Q: The target is molybdopterin-guanine dinucleotide biosynthesis protein B: MTPANPPVVCIIGRKNAGKTELTVALGAELNRRGYRVMTVKHGHGFQIDRPGRDSWRHRHEGGAARTVLAGPGTFAVIGAWSDEELPLSELVHRYLSDADIVLAEGFKDSPEPKVEVFREGPGLDPIFGADPGRDGRTIALVTDGQHATKAVPAFDPGDPDFVGRLTDLLEKRFLDGRSEKEGGAT

The starting minibinder is: MTNFVMIPNAKRKDKKTGKVLKNATHVIVADDDDDDADDYEEEFEVGDETVTITSDDDGVTVTIS

Co-folded model of the target and the binder:
């Protein structure tokens, strides 16, 4: 039997809103607090390009095979599921189950909890507010502007404590029992 | 078709802030239905080779050099 999935929090936002900056900042603070953090990033389709060999690689890479690139002390796994896209929860279950928490950049339409990063700009609105189903899964906004609401906590990136306070929220919501029960163990 | 790349024990550094997430498995997953996906490029050293992962309008390209 496999253990239950670790908590997963999706970091969403428009292009250039600062998703990667926030993901790394939250991950580093969670690391500092002793948690094992793993990350997922959403991209578009895949191609493998090895210079000088493109024609036969394109012809031979149509299957559900896995390829391992290995070196001393590190490796990469390149793979495919069958013809179906895996839900984020299944990807976490299969590959990231030993994390304490997973931070996923993107996946705005997945069922997992969301933190949105929104940077004010002319004519821009946050993703929050556009879809009641997704909005119900949003637990925080990180924004420098006037789009804060009473529906979710808002965090100002100009506040020097904002990463710590947002990390406190994540810890309380998803990690509280672990932190309290293991406070005396090292 | 390749649908994911997984790099165990990855180190992610934000070049603007210098903050580092270390000792983490990082996964990049392909999906054709996300309009908000960012263009990006990251490099990972694997032995004598560099794995470069780029994303743009044509999708994710994994380049091995």
């Amino acid at each position: 039997m496999t253990p239950a999935n670790p908590p997963v929090v999706c970091i969403i936002g428009r292009k250039n809103a600062g998703k990667t900056e926030l993901t790394v900042a939250l991950g580093a603070e969670l690391n500092r607090r002793g948690y094992r953090v793993m990350t997922v990033k959403h991209g578009h389709g895949f191609q493998i390009d090895r210079p000088g060999r493109d024609s036969w690689r394109h012809r031979h890479e149509g299957g559900a095979a896995r390829t391992v690139l290995a070196g001393p002390g590190t490796f990469a796994v390149i793979g495919a599921w069958s013809d179906e896209e895996l839900p984020l929860s299944e990807l976490v279950h299969r590959y990231l189950s030993d994390a304490d928490i997973v931070l996923a950049e993107g996946f705005k339409d997945s069922p997992e909890p969301k933190v949105e990063v929104f940077r004010e700009g002319p004519g821009l609105d946050p993703i929050f507010g556009a879809d009641p189903g997704r909005d119900g899964r949003t637990i925080a906004l990180v924004t420098d502007g006037q789009h804060a609401t009473k529906a979710v906590p808002a965090f100002d990136p100009g506040d020097p404590d904002f990463v710590g306070r947002l990390t406190d929220l994540l810890e309380k919501r998803f990690l509280d029992g672990r932190s309290e029960k293991e406070g005396g163990a090292t | 078709m390749t649908n994911f790349v997984m790099i165990p024990n990855a180190k992610r550094k934000d070049k603007k802030t210098g903050k580092v997430l270390k000792n983490a498995t990082h996964v990049i997953v392909a999906d054709d239905d996300d309009d908000d996906a960012d263009d990006y490029e990251e490099e990972f050293e694997v032995g004598d080779e560099t794995v470069t992962i780029t994303s743009d309008d044509d999708g994710v390209t994994v380049t091995i050099s």

A: All structures and binding effects here are computed, not measured, and may be mistaken.

Q: How would I28W/D31Y change the interaction with the target?

A: It would probably weaken it, the predictions suggest. Binder I28 only grazes the target, while D31 hydrogen-bonds to target H42. Two bulky rings may fit poorly on this strand, but the variant has no reliable pose to confirm that.

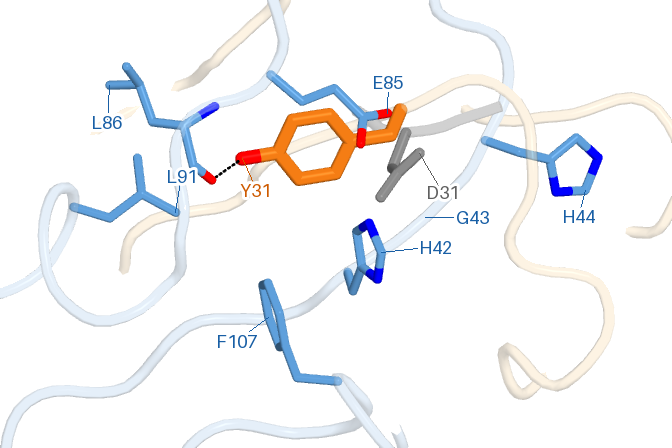
D31Y near target H42 and E85, with the old side chain gray, the new one orange and target residues blue. Dashes in these pictures mark polar contacts in a single prediction; the discussion ignores those that don't recur across predictions.

Q: Does D34Q/G59T leave binding unchanged?

A: No, predicted binding goes down. Binder D34 hydrogen-bonds to target H42, and binder G59 may give its loop useful flexibility. The variant cannot be placed confidently, so the cause is uncertain.

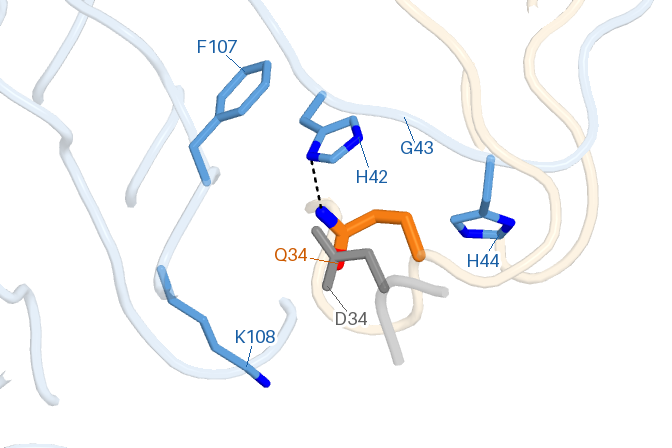
D34Q near target H42 and H44.

Q: Say whether R12Q/V29E raises binding.

A: It doesn't; it is predicted to lower it. Binder R12 makes little contact, but V29 rests against target L91. Burying a charge there could be costly, though no dependable pose emerges.

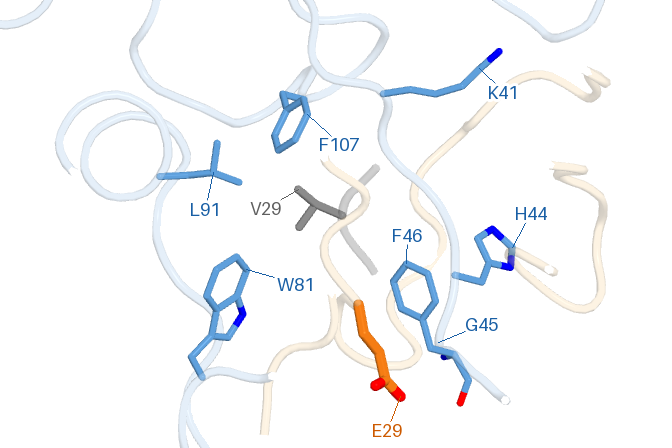
V29E, laid onto the earlier design's pose, near target L91 and F107.

Q: Does L21V/I28E improve binding to the target?

A: No, modelled binding gets worse. Binder L21 touches target G27, N31 and V37. Valine may fall short of them, while glutamate would bring charge near target F46. The new contacts are uncertain.

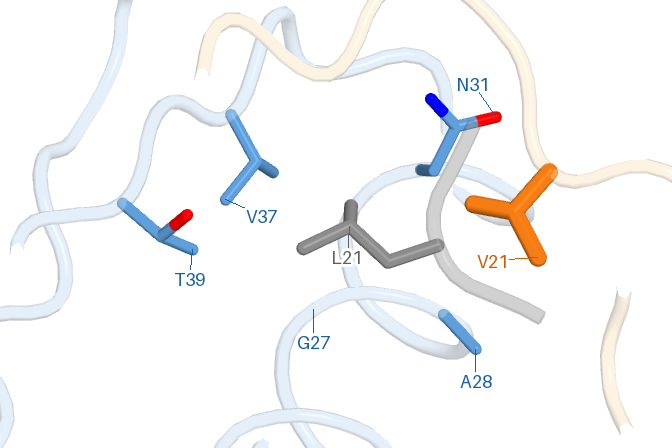
L21V near target G27, N31 and V37.

Q: How would M1L/D32N change the interaction?

A: It would be expected to weaken it. Both binder residues sit in loops that hardly meet the target, and the variant lacks a trustworthy pose, so contacts don't explain this.

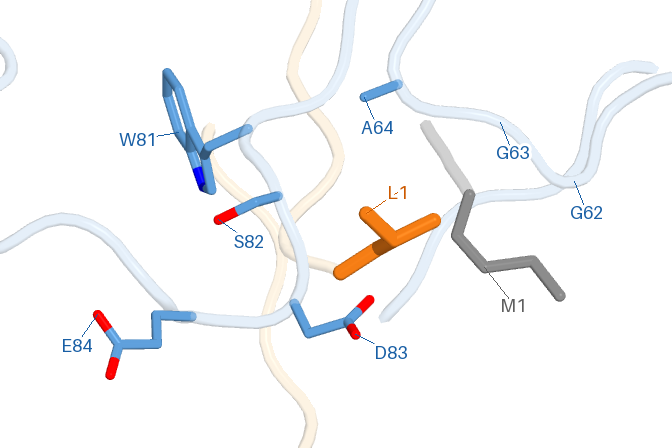
M1L, laid onto the earlier design's pose, near target G62 and G63.

Q: Does P8A/L21I leave binding unchanged?

A: No, predicted binding goes up, making this the best design so far. Binder A8 still touches target F75 and adds backbone hydrogen bonds to T74 and F75. Unlike proline, alanine has a backbone NH, which plausibly helps the strands pair. Binder I21 settles against target helix residues G27 and A28, so either swap may contribute.

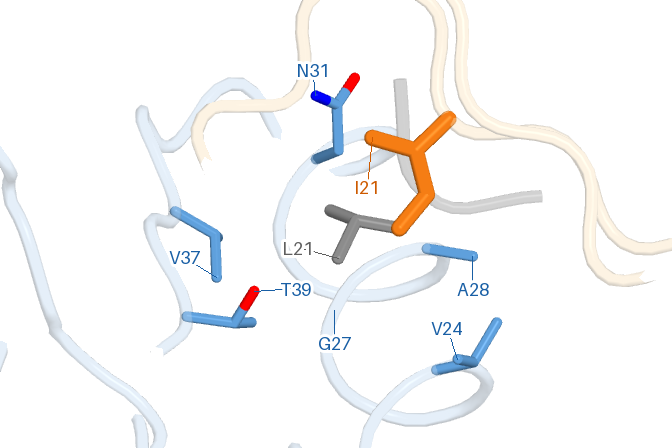
L21I near target G27, A28 and N31.

Q: Say whether adding N3Y/A37D raises binding.

A: It does in the predictions, and both swaps are kept. Binder Y3 gives up asparagine's hydrogen bonds but lies against target F46 as well as A80, possibly a favorable meeting of aromatic rings. Binder D37 loses alanine's backbone hydrogen bond to target K15 and makes only glancing contacts.

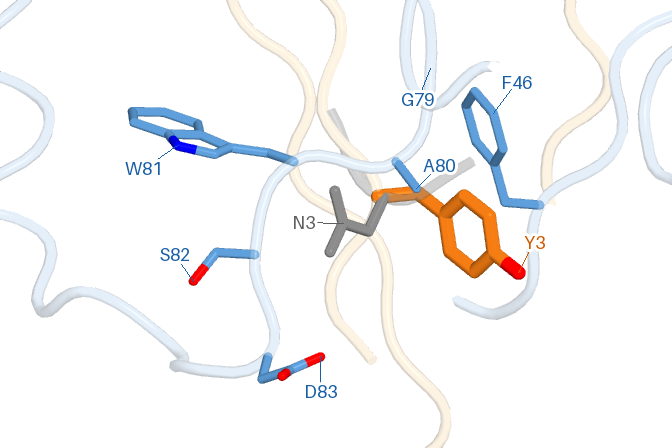
N3Y near target F46 and A80.

Q: Does I28Q/V29R improve binding?

A: No, computed binding is worse. Binder Q28 and R29 gain hydrogen bonds to the target backbone at K41 and L86, respectively. However, the arginine lies against nonpolar target L91 and F107, and stripping water from these polar side chains may cost more than the bonds repay.

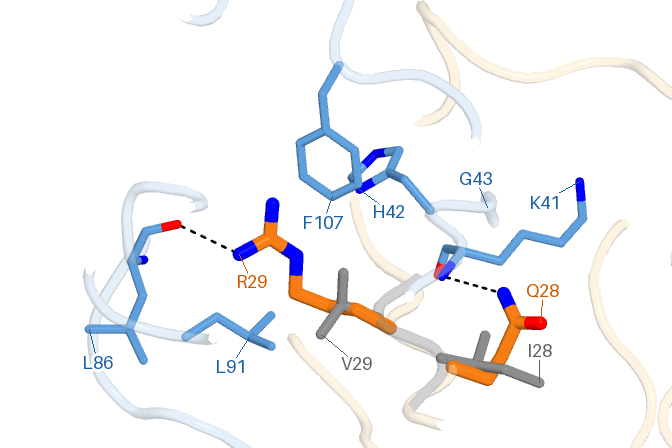
I28Q/V29R near target K41, L86, L91 and F107.

Q: How would F4M/K19I change the interaction?

A: It would weaken it greatly, as modelled. Binder M4 retains target Y95 but loses W81, while I19 touches target V24 and A25 as lysine did. Elsewhere, backbone hydrogen bonds to target T74 disappear. Neither swap can be blamed alone.

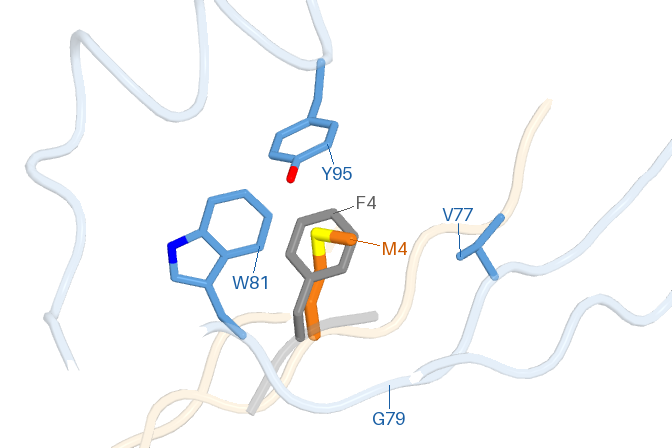
F4M near target W81 and Y95.

Q: Does A10F/D36A leave binding unchanged?

A: No, predicted binding falls sharply. Binder position 10 hardly reaches target T74 with either side chain. Replacing binder D36 removes a salt bridge to target K108 and a backbone hydrogen bond to target K19, which seems the likelier cause.

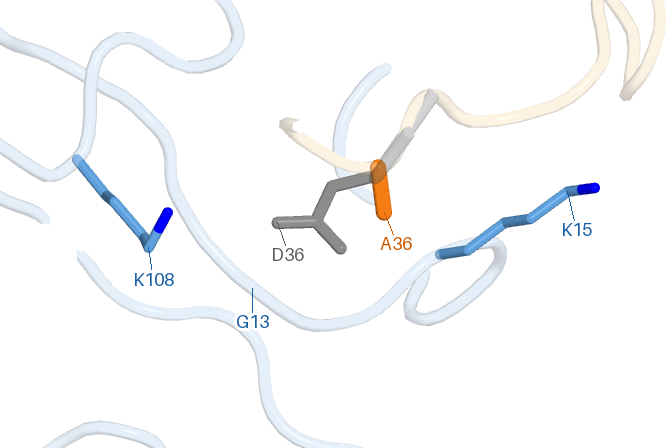
D36A near target K15 and K108.

Q: Say whether Y3W/D36E raises binding.

A: It doesn't; it lowers modelled binding. Binder W3 keeps tyrosine's contacts with target F46 and A80. Binder E36 preserves the salt bridge to target K108 but loses the backbone hydrogen bond to target K19, so charge alone may not suffice.

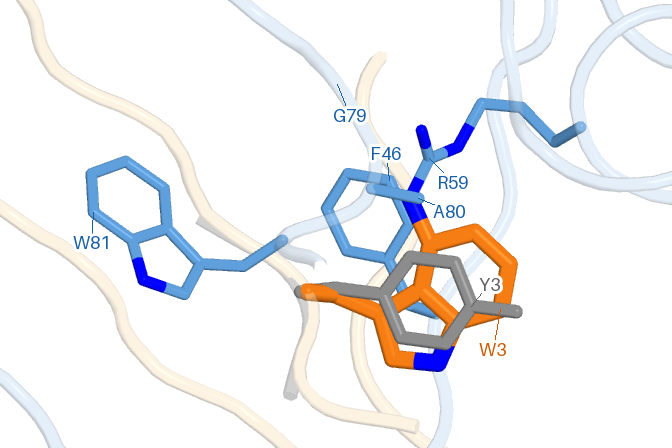
Y3W near target F46 and A80.

Q: Does F4L/I64V improve binding?

A: No, it is predicted to make binding worse. Binder L4 still meets target W81 and Y95, while V64 trades target I78 for W56. The smaller side chains may fill these nonpolar sites less snugly.

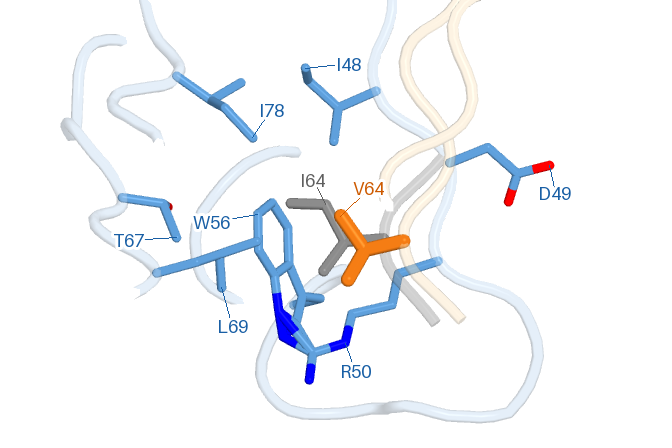
I64V near target W56, L69 and I78.

Q: How would F4M/I28L change the interaction?

A: It would be expected to strengthen it, and this becomes the best design so far. Binder M4 reaches both target W81 and Y95 this time. Binder L28 rests on target F46, whereas isoleucine only brushed target K41. That nonpolar contact may explain the gain, and methionine's effect may depend on the accompanying swap.

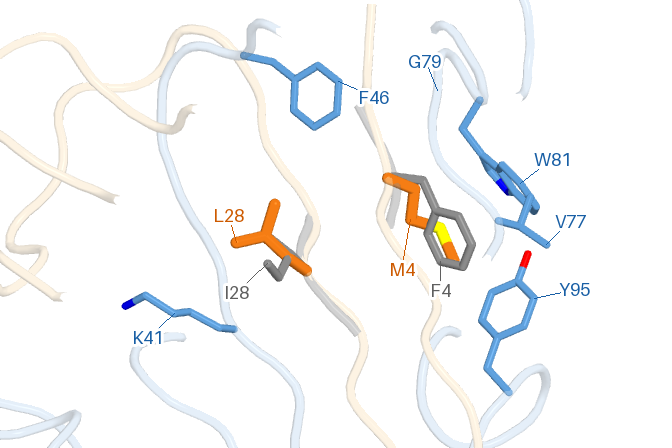
F4M/I28L near target F46, W81 and Y95.

Q: Does H26L/A30L leave binding unchanged?

A: No, computed binding goes down. Binder L26 lies along target T39, V40 and K41 but cannot make histidine's hydrogen bond to T39. Binder L30 keeps target F46 and adds G43. The lost bond may outweigh the extra packing.

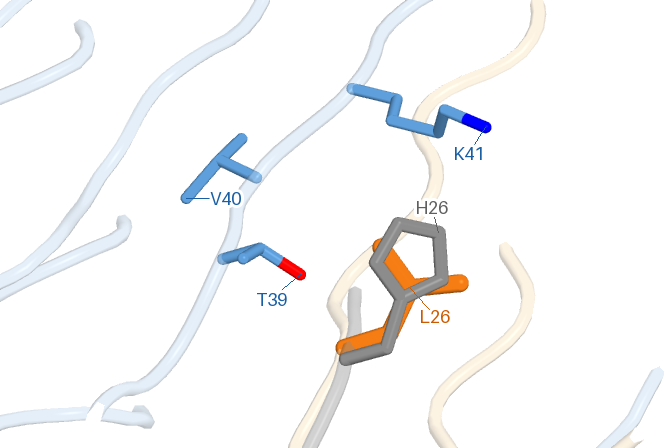
H26L near target T39, V40 and K41.

Q: Say whether D36H/V46H raises binding.

A: It doesn't; predicted binding drops steeply. Binder H36 loses the salt bridge to target K108. Binder V46 fits against target L69, A70, T74, F75 and A76, whereas histidine meets P72 and G73 instead. Losing the charge pair and leaving that largely nonpolar patch could both hurt.

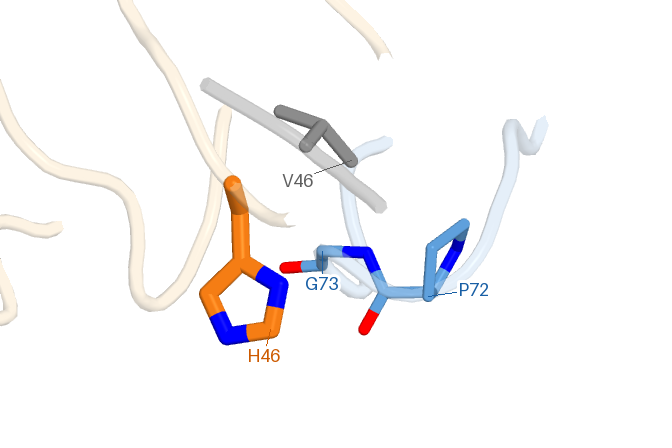
V46H near target P72 and G73, with the old binder laid onto the new pose.

Q: Does M1R/M6L improve binding?

A: No, it's roughly neutral in the predictions, so neither swap is kept. Binder R1 trades contact with target A80 for a salt bridge to D83, perhaps too exposed to help. Binder L6 preserves the contacts with target V77 and Y95 and adds F75.

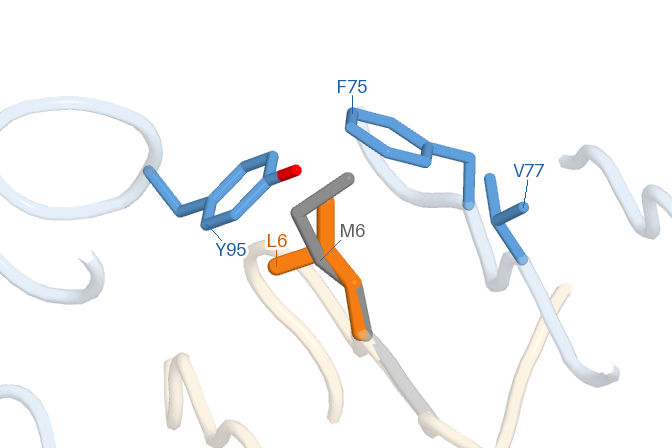
M6L near target F75, V77 and Y95.

Q: How would M1R/A30L change the interaction?

A: It likely wouldn't change it, as modelled, and the best design so far stands. Binder R1 only skims target S82 and D83, while L30 again meets target G43 and F46. Leucine seems tolerated here, pointing to H26L as the likelier problem in H26L/A30L.

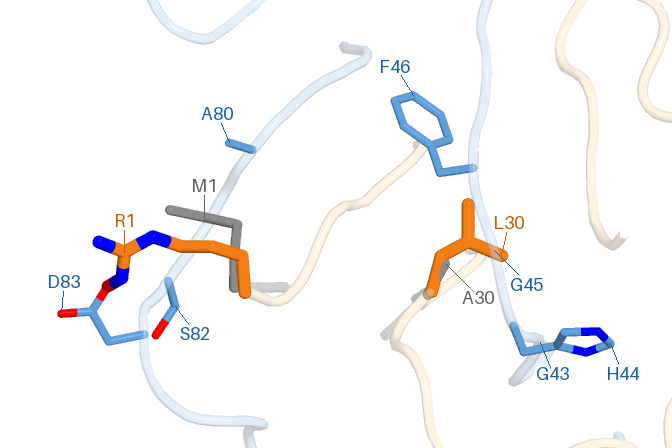
M1R/A30L near target G43, F46, S82 and D83.

Q: Which design is best overall?

A: The one carrying N3Y/F4M/P8A/L21I/I28L/A37D, which has a confidently modelled interface and is predicted to bind far better than the start: MTYMVMIANAKRKDKKTGKVIKNATHVLVADDDDDDDDDYEEEFEVGDETVTITSDDDGVTVTIS

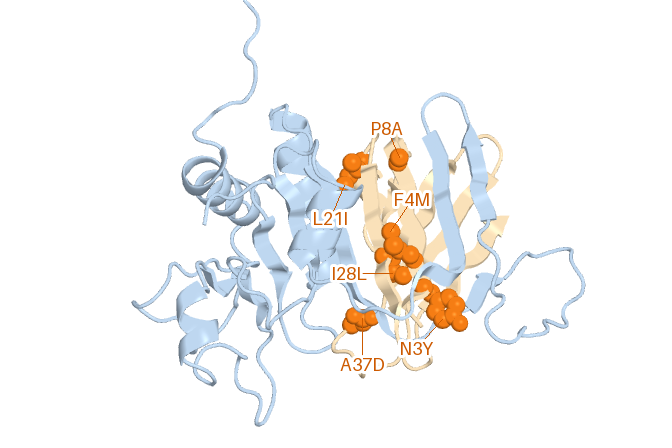
The final complex, with the target pale blue, the binder pale orange and side chains that differ from the start as orange spheres.

Q: What does this target want from a binder?

A: The predictions favor backbone pairing along three binder stretches: positions 2 to 8 with target F75 to S82, 25 to 31 with target T39 to G45, and 60 to 64 with target H44 to D49.

Because the swaps come in pairs, individual preferences are inferred. The predictions favor binder Y3 and L28 against target F46, a nonpolar residue at 4 reaching target W81 and Y95, alanine over proline at 8, and isoleucine at 21 against the target helix. They also favor keeping binder V46 and I64 on target L69, binder H26 bonded to target T39, and binder D36 paired with target K108.

They argue against polar or very bulky residues at binder position 28, charge at 29, histidine at 46, shorter side chains at 21 or 64, and replacing the aspartate at 36, even with glutamate.